The difficulty of this site was its mixed character: a greasy patch of methionines, leucines, isoleucines and a phenylalanine, bordered by polar and charged groups. A binder had to bury enough nonpolar surface to hold on while still giving the polar rim something to pair with. The target was an NAD(P)-dependent oxidoreductase from Phyllobacteriaceae, or possibly one domain of it; enzymes of this kind use NAD(P) as a cofactor. The binder was a nanobody, and both chains are numbered sequentially as shown, not by an antibody scheme.

Target sequence: MKREICVLGTGRMGSSIVRTLLNHGYSTNVWNRTRAKCEPLIAAGAKSSLNLQDVIEPTDIIFVNVLDYAASDTLLKRDGIPSLLAGKTVVQLTSGSPRLAREDATWVGAQGADYLDGAIMATPDFIGRPDAALLYSGGPGPPMKPMSLYS

Starting nanobody: QVQLVESGGGLVQPGGSLRLSCAASGFTGDEFLYAWFRQAPGKEREGVSWLFELVGSTTYVDSVKDRFTISRHNANNTVYLQMNMLKPEDTAIYYCAAFALVPRSKRLRLVLYWGQGTQVTVSS

The predicted pose of the binder on its target:
């Protein structure tokens, strides 16, 4: 059974991500501050709820593509949400600075989630992060190397 | 078995061009992001370029913007890095990377895969 993926924000990029995930057979939850913008995606097979907790809780991967990091924080740091992040991966696609990305990476990591951020993927800090090394399967335990065993 | 195999590295003079290839195999089509990273002697590995496959967008670090182009050929699942106007500062081992959605047990994981690297040397 495929696990659910969450997409927060349904602008042009967020909508494209949802449609691509649906086309690959993933169960996809969407959320947007303006609920009407989710309707075309729901018609395409996405799921949504007025309750953000219900959108996030069943998912393993959370894509975030909202206006800015402040908007992202209003979702991820909302009452009842931080405790849902443990064991998940947050993929931050929102435009921002490496400094803001590192601050959010620290906070998300403190909740027990892995964090990938487009703004810090361009920096040396991303490569040395345990989060990048721990995006490997196997659950709790020693970090495992990726299945690509060339190294 | 997932594999990323880089090729196309070599020695080139300043101002020259190289095209790196990364042949991806064993993926089930759930790759959402391809990237090139590089590691210069004595430095940490750094990101160079990203192709966000889910939406087809590309991103570059400022130092290579307008000189490097990342692309992908779907039919053979190969990712390219076209490198133009090469400088001695571009000398590094270049690594292909892929982020893929992988079902593991009862969880969906985002997994990072690395290639073995290919050497690029820009020197007179």
């Amino acid at each position: 059974m495929k696990r659910e993926i969450c997409v927060l924000g349904t602008g042009r990029m967020g909508s494209s991500i949802v449609r691509t995930l649906l086309n690959h057979g993933y169960s996809t939850n969407v959320w947007n501050r303006t609920r009407a913008k989710c309707e075309p995606l729901i018609a395409a097979g996405a799921k949504s709820s007025l309750n953000l907790q219900d959108v996030i809780e069943p998912t393993d991967i959370i894509f975030v593509n909202v206006l800015d990091y402040a908007a992202s924080d209003t979702l991820l740091k909302r009452d009842g949400i931080p405790s849902l992040l443990a064991g998940k991966t947050v993929v931050q696609l929102t435009s921002g600075s490496p400094r803001l990305a590192r601050e959010d990476a620290t906070w998300v990591g403190a909740q027990g989630a892995d964090y990938l951020d487009g703004a810090i993927m361009a920096t040396p800090d991303f490569i040395g992060r345990p989060d990048a090394a721990l995006l490997y399967s196997g659950g709790p335990g020693p970090p495992m190397k990726p299945m690509s065993l060339y190294s | 078995q997932v594999q990323l195999v880089e090729s196309g590295g070599g020695l080139v003079q300043p101002g020259g061009s190289l095209r790196l290839s990364c042949a991806a195999s064993g993926f089930t089509g759930d790759e959402f992001l391809y990237a090139w990273f590089r590691q210069a002697p004595g430095k940490e590995r750094e990101g160079v370029s990203w192709l966000f496959e889910l939406v087809g967008s590309t991103t570059y670090v400022d130092s290579v913007k307008d000189r490097f182009t990342i692309s992908r050929h779907n039919a053979n699942n190969t990712v390219y890095l076209q490198m133009n106007m090469l400088k001695p500062e571009d000398t590094a081992i270049y690594y292909c990377a892929a982020f893929a959605l992988v079902p593991r047990s009862k969880r969906l994981r985002l997994v990072l895969y690395w290639g073995q690297g290919t050497q690029v040397t820009v020197s007179s």

The structures and the shifts in binding described here all came from computation, not from the lab, so whether any of these designs really binds is unknown.

In the starting model, CDR2 of the nanobody covered the target's nonpolar helical face. Its W50 lay on target residues M121 and A122, F52 reached M13, I17 and L93, and L54 sat among I17, T20 and F63. From CDR1, F32 met target F63 and L33 met M121, while D30 hydrogen-bonded to Y26. In CDR3, L108 nestled against R3, I5, Y26, D60 and I61 of the target, and its backbone hydrogen-bonded to D60. Nearby, binder R107 hydrogen-bonded to the backbone of target G87.

The first mutant combined V55K in CDR2 with R109Q in CDR3. V55 had only grazed target residues M13, S16 and I17, and R109 had made equally light contact with I61 and G87. Computed binding went down, and the running best stayed as it was. The model gave no pose reliable enough to show what K55 or Q109 touched. One plausible reason is that K55 brought a charge toward the nonpolar side chains of M13 and I17, but the pair was not separated.

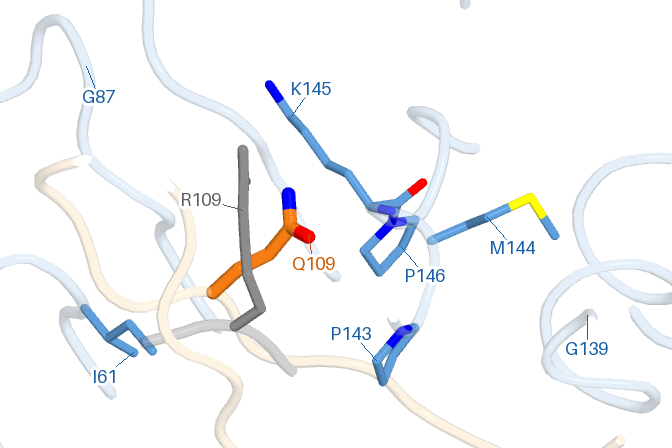
R109Q in close-up, with the old side chain in gray, the new one in orange and target residues I61, G87, G139, P143, M144, K145 and P146 in blue. The close-ups each come from a single predicted structure, whose polar contacts are dashed; the text goes by what most predictions agree on, which may be fewer bonds.

A second mutant carried L33H in CDR1 and L112F in CDR3. L33 had rested on target M121, whereas L112 had only brushed L135. Computed binding went down by a large margin, so neither substitution was kept. Again the pose was too uncertain for new contacts to be read. Histidine is more polar than leucine and probably suited the nonpolar side chain of M121 less well, though this mutant alone could not show which substitution did the harm.

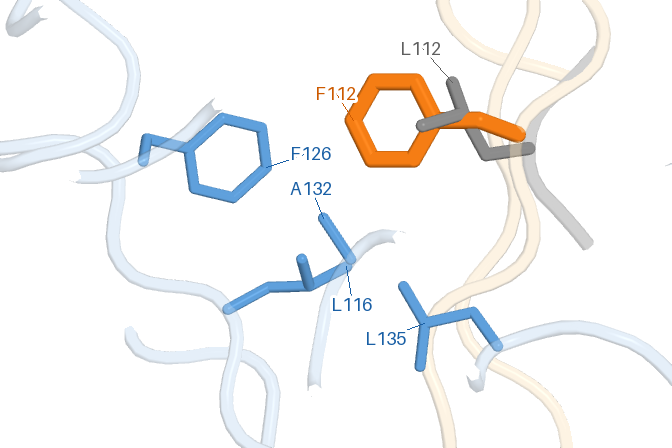
L112F in close-up, with the variant laid onto the earlier design's pose and target residues L116, F126, A132 and L135 drawn.

F52I in CDR2 was then paired with Y113W in CDR3. F52 had packed against target residues M13, I17 and L93; Y113 had no steady partner on the target. Computed binding held level, and the running best was unchanged. The binder shifted in its pose. I52 kept only L93, W113 grazed S137, and binder W50 picked up G118. Isoleucine is smaller than phenylalanine, which may explain its shorter reach, and the new contacts elsewhere may have made up for it.

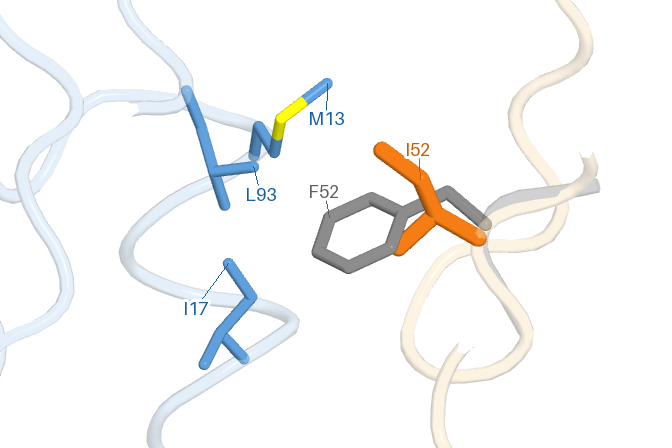
F52I in close-up, with target residues M13, I17 and L93 drawn.

L112F was also tried alone, in the same starting background, where L112 just touched target L135. Computed binding was essentially unchanged, and the running best stood. F112 now lay against M121, one nonpolar side chain meeting another. Since this substitution was harmless by itself, the large loss in the earlier L33H and L112F pair most likely traced to L33H.

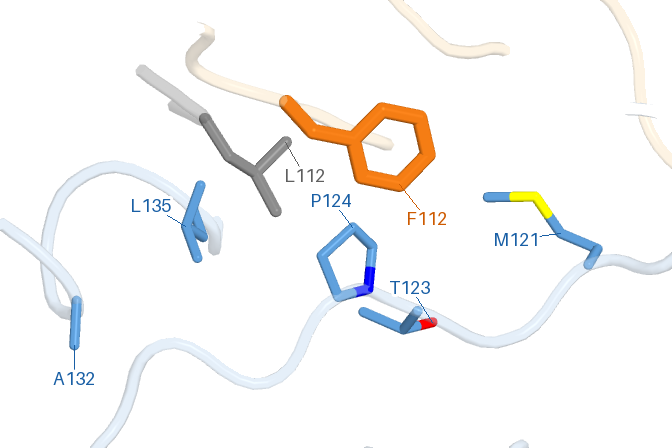
L112F in close-up, with target residues M121, T123, P124, A132 and L135 drawn.

The following mutant joined F32Y in CDR1 to Y113L in CDR3. F32 had packed on target F63, while Y113 still lacked a steady target contact. Computed binding went down, and the running best was retained. No dependable pose emerged for either new side chain. Tyrosine keeps the aromatic ring but adds a hydroxyl, which may have been unwelcome beside the nonpolar F63; a contribution from Y113L could not be excluded.

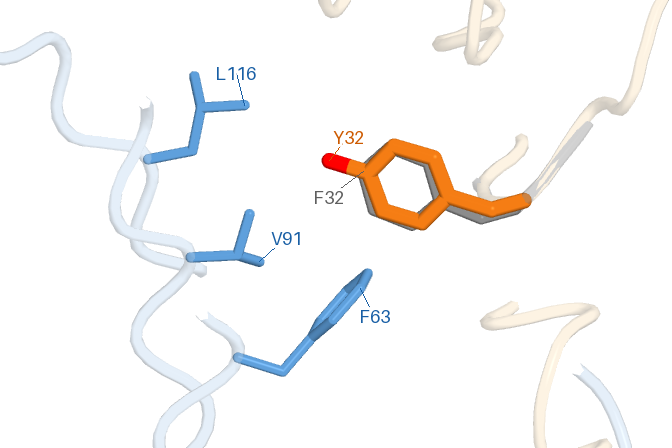
F32Y in close-up, with target residues F63, V91 and L116 drawn.

R107N changed a single CDR3 residue, the arginine that hydrogen-bonded to the backbone of target G87 and packed against it. Computed binding stayed about where it was, and the running best did not change. The pose moved, and N107 settled against D60 instead of G87. Asparagine is polar too, so it may have remained comfortable at this polar edge despite being shorter and uncharged.

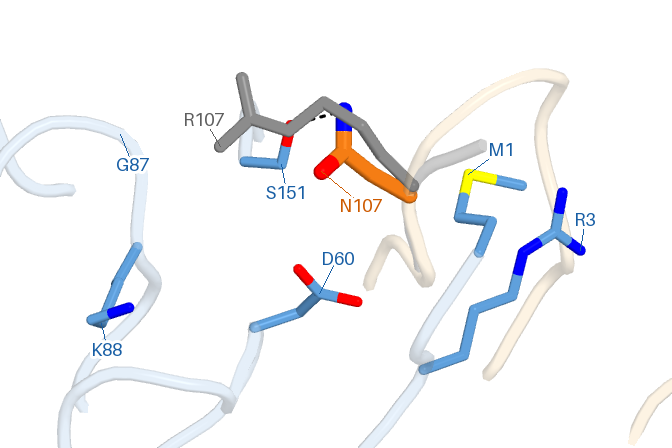
R107N in close-up, with target residues M1, R3, D60, G87, K88 and S151 drawn.

The same arginine was next replaced by an acid, R107D, together with V111I, also in CDR3. R107 had its contacts with target G87, and V111 packed on Y136. Computed binding showed no real movement, and the running best was kept. D107 only skimmed D60, a residue of like charge, and I111 only skimmed L135. The pose had shifted: binder W114 now packed on M121, while binder K65 came near R12, another like-charge pairing. The gain at W114 may have offset the weaker contacts, but the two substitutions were not separated.

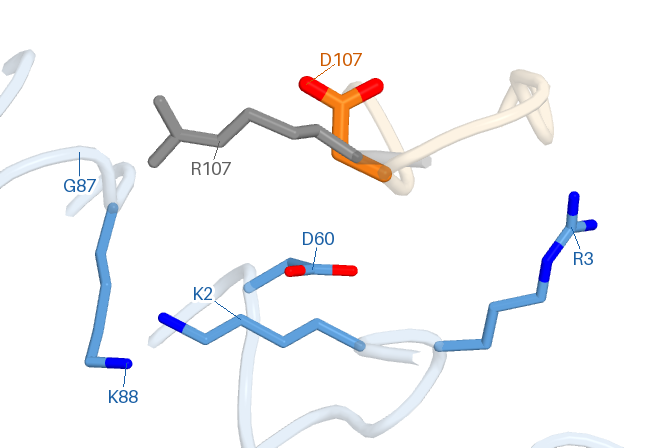
R107D in close-up, with target residues K2, R3, D60, G87 and K88 drawn.

L101I and S105G, both in CDR3, were introduced together. L101 had packed on target Y26, and S105 had no steady target contact. Computed binding went up, and this mutant became the running best. I101 now touched I61 as well as Y26, while G105 just reached R3. The added nonpolar contact with I61 may have helped, although S105G could have contributed.

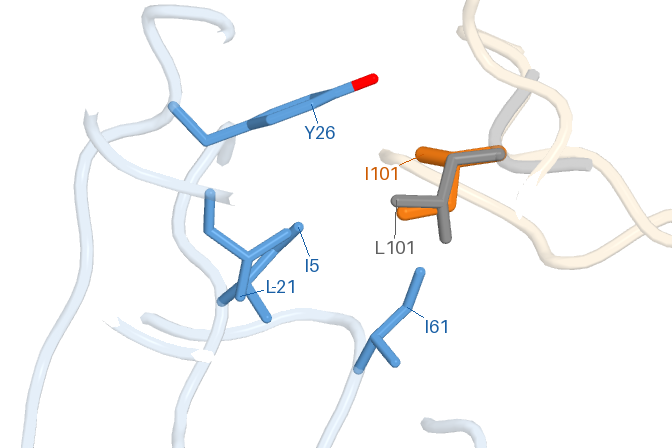
L101I in close-up, with target residues I5, L21, Y26 and I61 drawn.

From that background came L110D with Y113S, again both in CDR3. L110 had packed on target residues T89 and L116; Y113 had nothing steady to lose. Computed binding went down sharply, so the running best stood. Neither D110 nor S113 found a steady target contact, and the pose shifted. D30 gained a salt bridge with K2, I101 reached R3, and L54 exchanged I17 for L21, but F99 lost L116 and R45 lost I127. An acid was probably a poor replacement for leucine beside nonpolar L116, with some doubt left by the companion substitution.

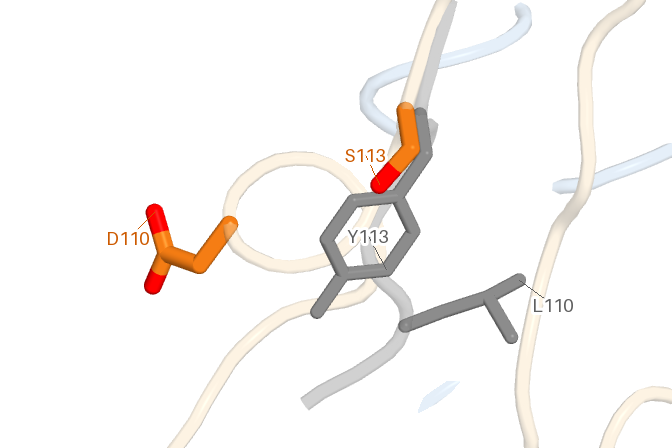
L110D and Y113S in close-up, with the old binder laid onto the new pose and no target residue close enough to be drawn.

G29L in CDR1 and I101W in CDR3 came next as a pair. G29 had barely met target H24, while I101 had packed on Y26 and I61. Computed binding dropped far below that of the running best, which was left alone. The predicted pose was too unsure to place L29 or W101. Tryptophan is much larger than isoleucine and may not have fitted beside Y26 and I61, though G29L was not ruled out as a cause.

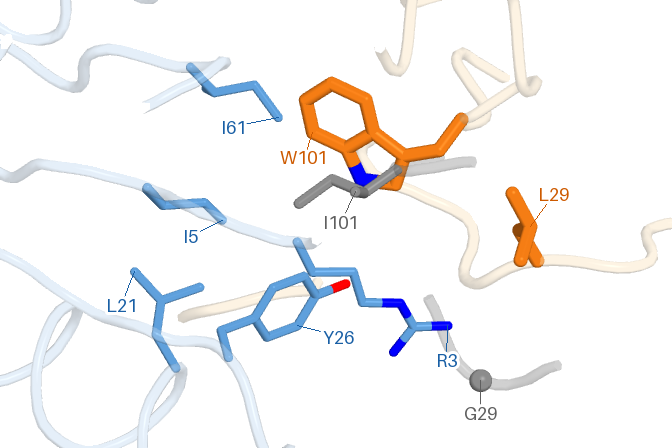
I101W and G29L in close-up, with target residues R3, I5, L21, Y26 and I61 drawn.

Another CDR3 pair reversed one earlier change and altered its neighborhood: I101L with L108F. I101 had touched target residues Y26 and I61; L108 had packed on R3, I5, Y26 and D60 and held D60 through a backbone hydrogen bond. Computed binding fell steeply, and the running best was unchanged. L101 kept both of its partners. F108 kept R3, Y26 and the backbone hydrogen bond, but no longer packed on I5 or D60. Elsewhere, R45 gained M144 and L54 lost I17. The bulkier phenylalanine may have fitted this pocket less well than leucine, but the drop belonged to the pair.

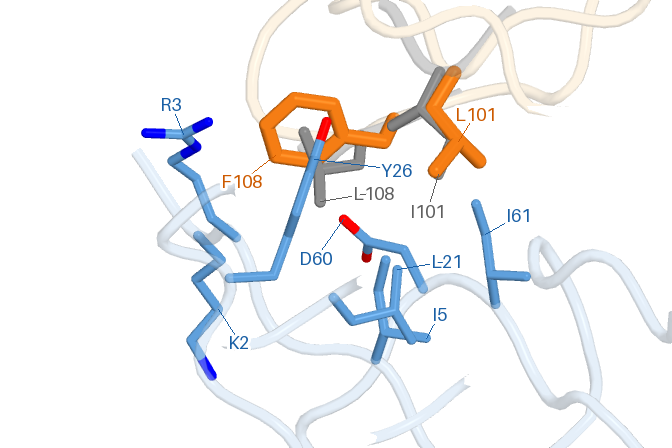
L108F and I101L in close-up, with target residues K2, R3, I5, L21, Y26, D60 and I61 drawn.

R109Y and L112I formed the next CDR3 mutant. In the running best, R109 hydrogen-bonded to the backbone of target G87, while L112 packed on L134 and shared a backbone-to-backbone hydrogen bond with L135. Computed binding was nearly the same, and the running best remained. The pose shifted, with Y109 against L149 and I112 against M121. F32 gained T20 and H24, and E44 formed a salt bridge with target R102. In exchange, D30 lost its hydrogen bond to Y26, L33 lost M121 and F37 lost I127. These gains and losses may simply have balanced.

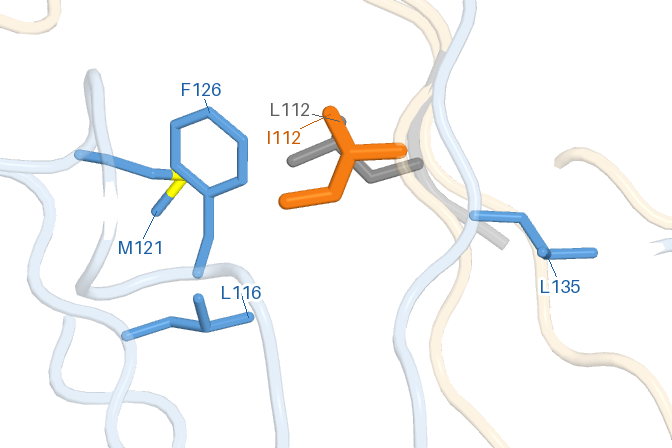
L112I in close-up, with the old binder laid onto the new pose and target residues L116, M121, F126 and L135 drawn.

F32I in CDR1 was combined with L112S in CDR3. F32 had been packing on target L21, and L112 still had its contact with L134 and its backbone pairing with L135. Computed binding went up, and the pair was carried forward as the new running best. After a shift in pose, I32 packed on F63, while S112 lightly touched A133, L134, L135 and Y136. W50 gained contact with G118, including a hydrogen bond to its backbone, though it lost A122; F37 and R45 both lost I127. Isoleucine preserved a nonpolar surface for F63, which may have helped, but the gain could not be assigned to either substitution alone.

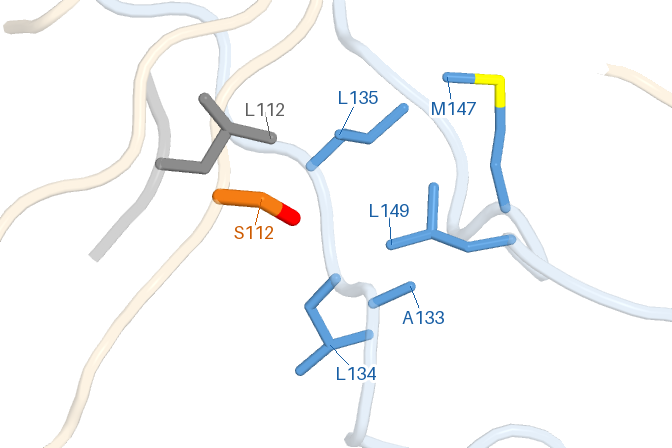
L112S in close-up, with target residues A133, L134, L135, M147 and L149 drawn.

G29K then tested a single charge in CDR1, where G29 barely met target H24. Computed binding scarcely moved, and the running best was kept. K29 touched H24 just as lightly. The pose shifted, and R45 lost M147 while W50 lost its hydrogen bond to the backbone of G118. With so little contact before or after, this position probably had little influence.

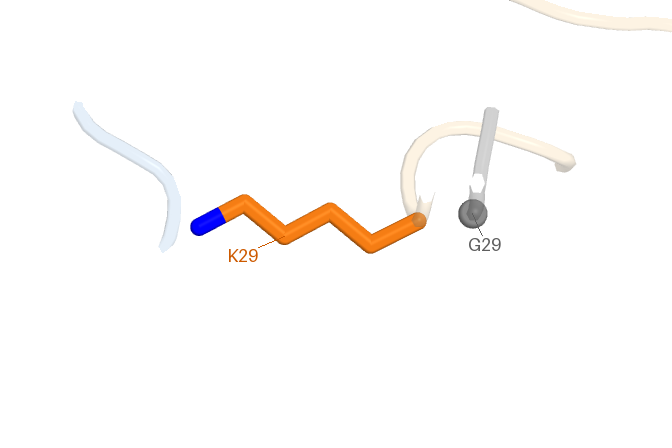
G29K in close-up, with no target residue close enough to be drawn.

F52Y in CDR2 and I101F in CDR3 were tried together. F52 had packed on target L93, and I101 on Y26 and I61. Computed binding went down by a wide margin, so the running best stayed in place. No trustworthy pose showed where Y52 or F101 would sit. As with tryptophan earlier, an aromatic ring at 101 may have been too large for its surroundings, but F52Y was changed at the same time and may have shared the blame.

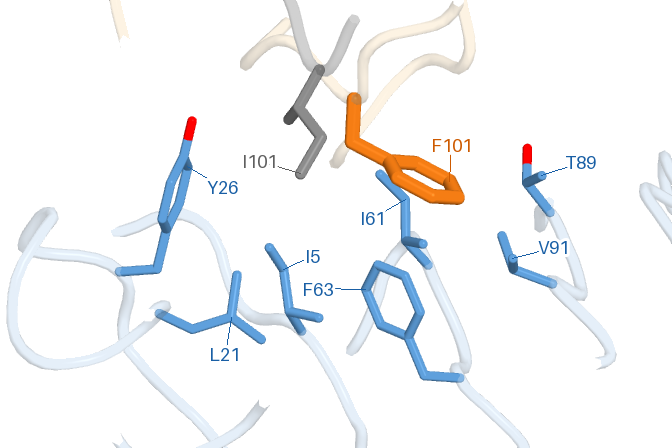
I101F in close-up, with the variant laid onto the earlier design's pose and target residues I5, L21, Y26, I61, F63, T89 and V91 drawn.

F99L altered one CDR3 residue, a phenylalanine that had packed on target residues L116 and M121. Computed binding went up, and F99L joined the running best. L99 itself only grazed L116, so its own contacts did not explain the gain. The pose had shifted: F52 now reached M121, D30 packed on H24, and R45 packed on P142. F37 lost M121, R45 lost M147, and W50 lost its hydrogen bond to the backbone of G118. The smaller leucine may have let neighboring side chains settle better.

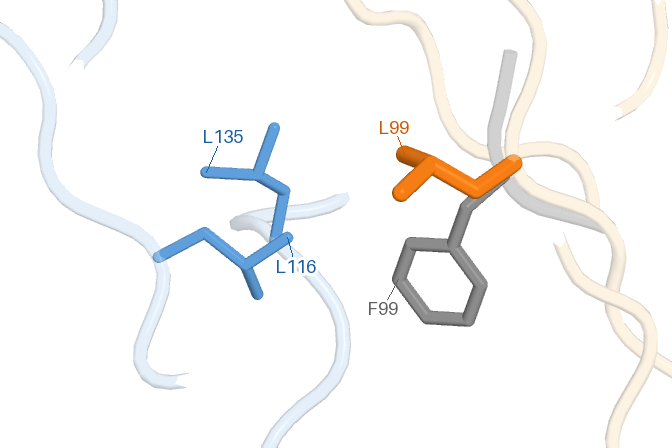
F99L in close-up, with the old binder laid onto the new pose and target residues L116 and L135 drawn.

That mutant was the overall best. It carried F32I, F99L, L101I, S105G and L112S, and its computed binding was far above that of the starting design, with a confidently predicted interface.

Final design: QVQLVESGGGLVQPGGSLRLSCAASGFTGDEILYAWFRQAPGKEREGVSWLFELVGSTTYVDSVKDRFTISRHNANNTVYLQMNMLKPEDTAIYYCAALAIVPRGKRLRLVSYWGQGTQVTVSS

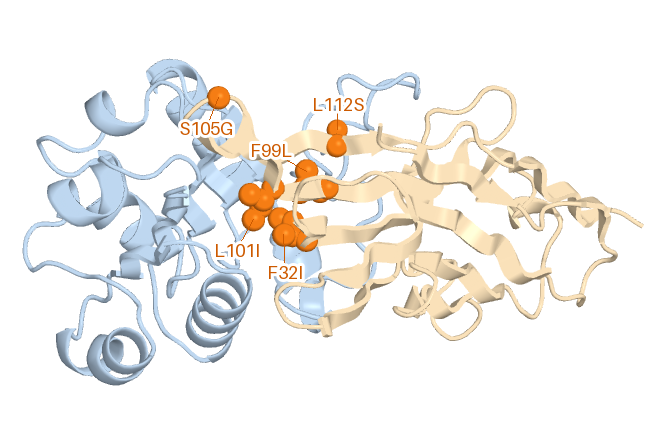
The whole final complex, with the target in pale blue, the binder in pale orange and the side chains that differ from the start as orange spheres.

Taken together, the predictions favored a nonpolar core with polar contacts around it. In CDR2 of the final model, F52 met target residues I17, L93 and M121, and L54 met I17, T20 and F63. These positions called for nonpolar side chains; I52 was tolerated alongside Y113W, while Y52 appeared only in a failing pair. V55 lay on M13 and S16, where a lysine was a doubtful choice. S57 and T59 contributed side-chain hydrogen bonds to the backbones of M121 and I120, and were worth preserving.

In CDR1, position 33 called for a nonpolar residue against M121, and histidine was the change to avoid. Position 32 seemed to prefer isoleucine facing F63 over tyrosine, although both were tested in pairs. Position 29 accepted lysine without benefit.

In CDR3, the predictions favored isoleucine at 101, beside Y26 and I61, and gave reason to avoid tryptophan or phenylalanine there. Leucine at 108 was the safer choice, and its backbone hydrogen bond to D60 was worth protecting. Leucine at 110 should not give way to an acid. The clearest single improvement was leucine in place of phenylalanine at 99. Position 112 was forgiving: phenylalanine alone made little difference, and serine belonged to an improving pair. R107 paired with D60 and the backbone of G87 in the final model, despite lying near the like-charged K88, yet earlier replacements there changed little. The next designs would therefore do best, by these predictions, to protect the nonpolar contacts first, keep large aromatics away from 101, and treat the polar edge as the place with more room to vary.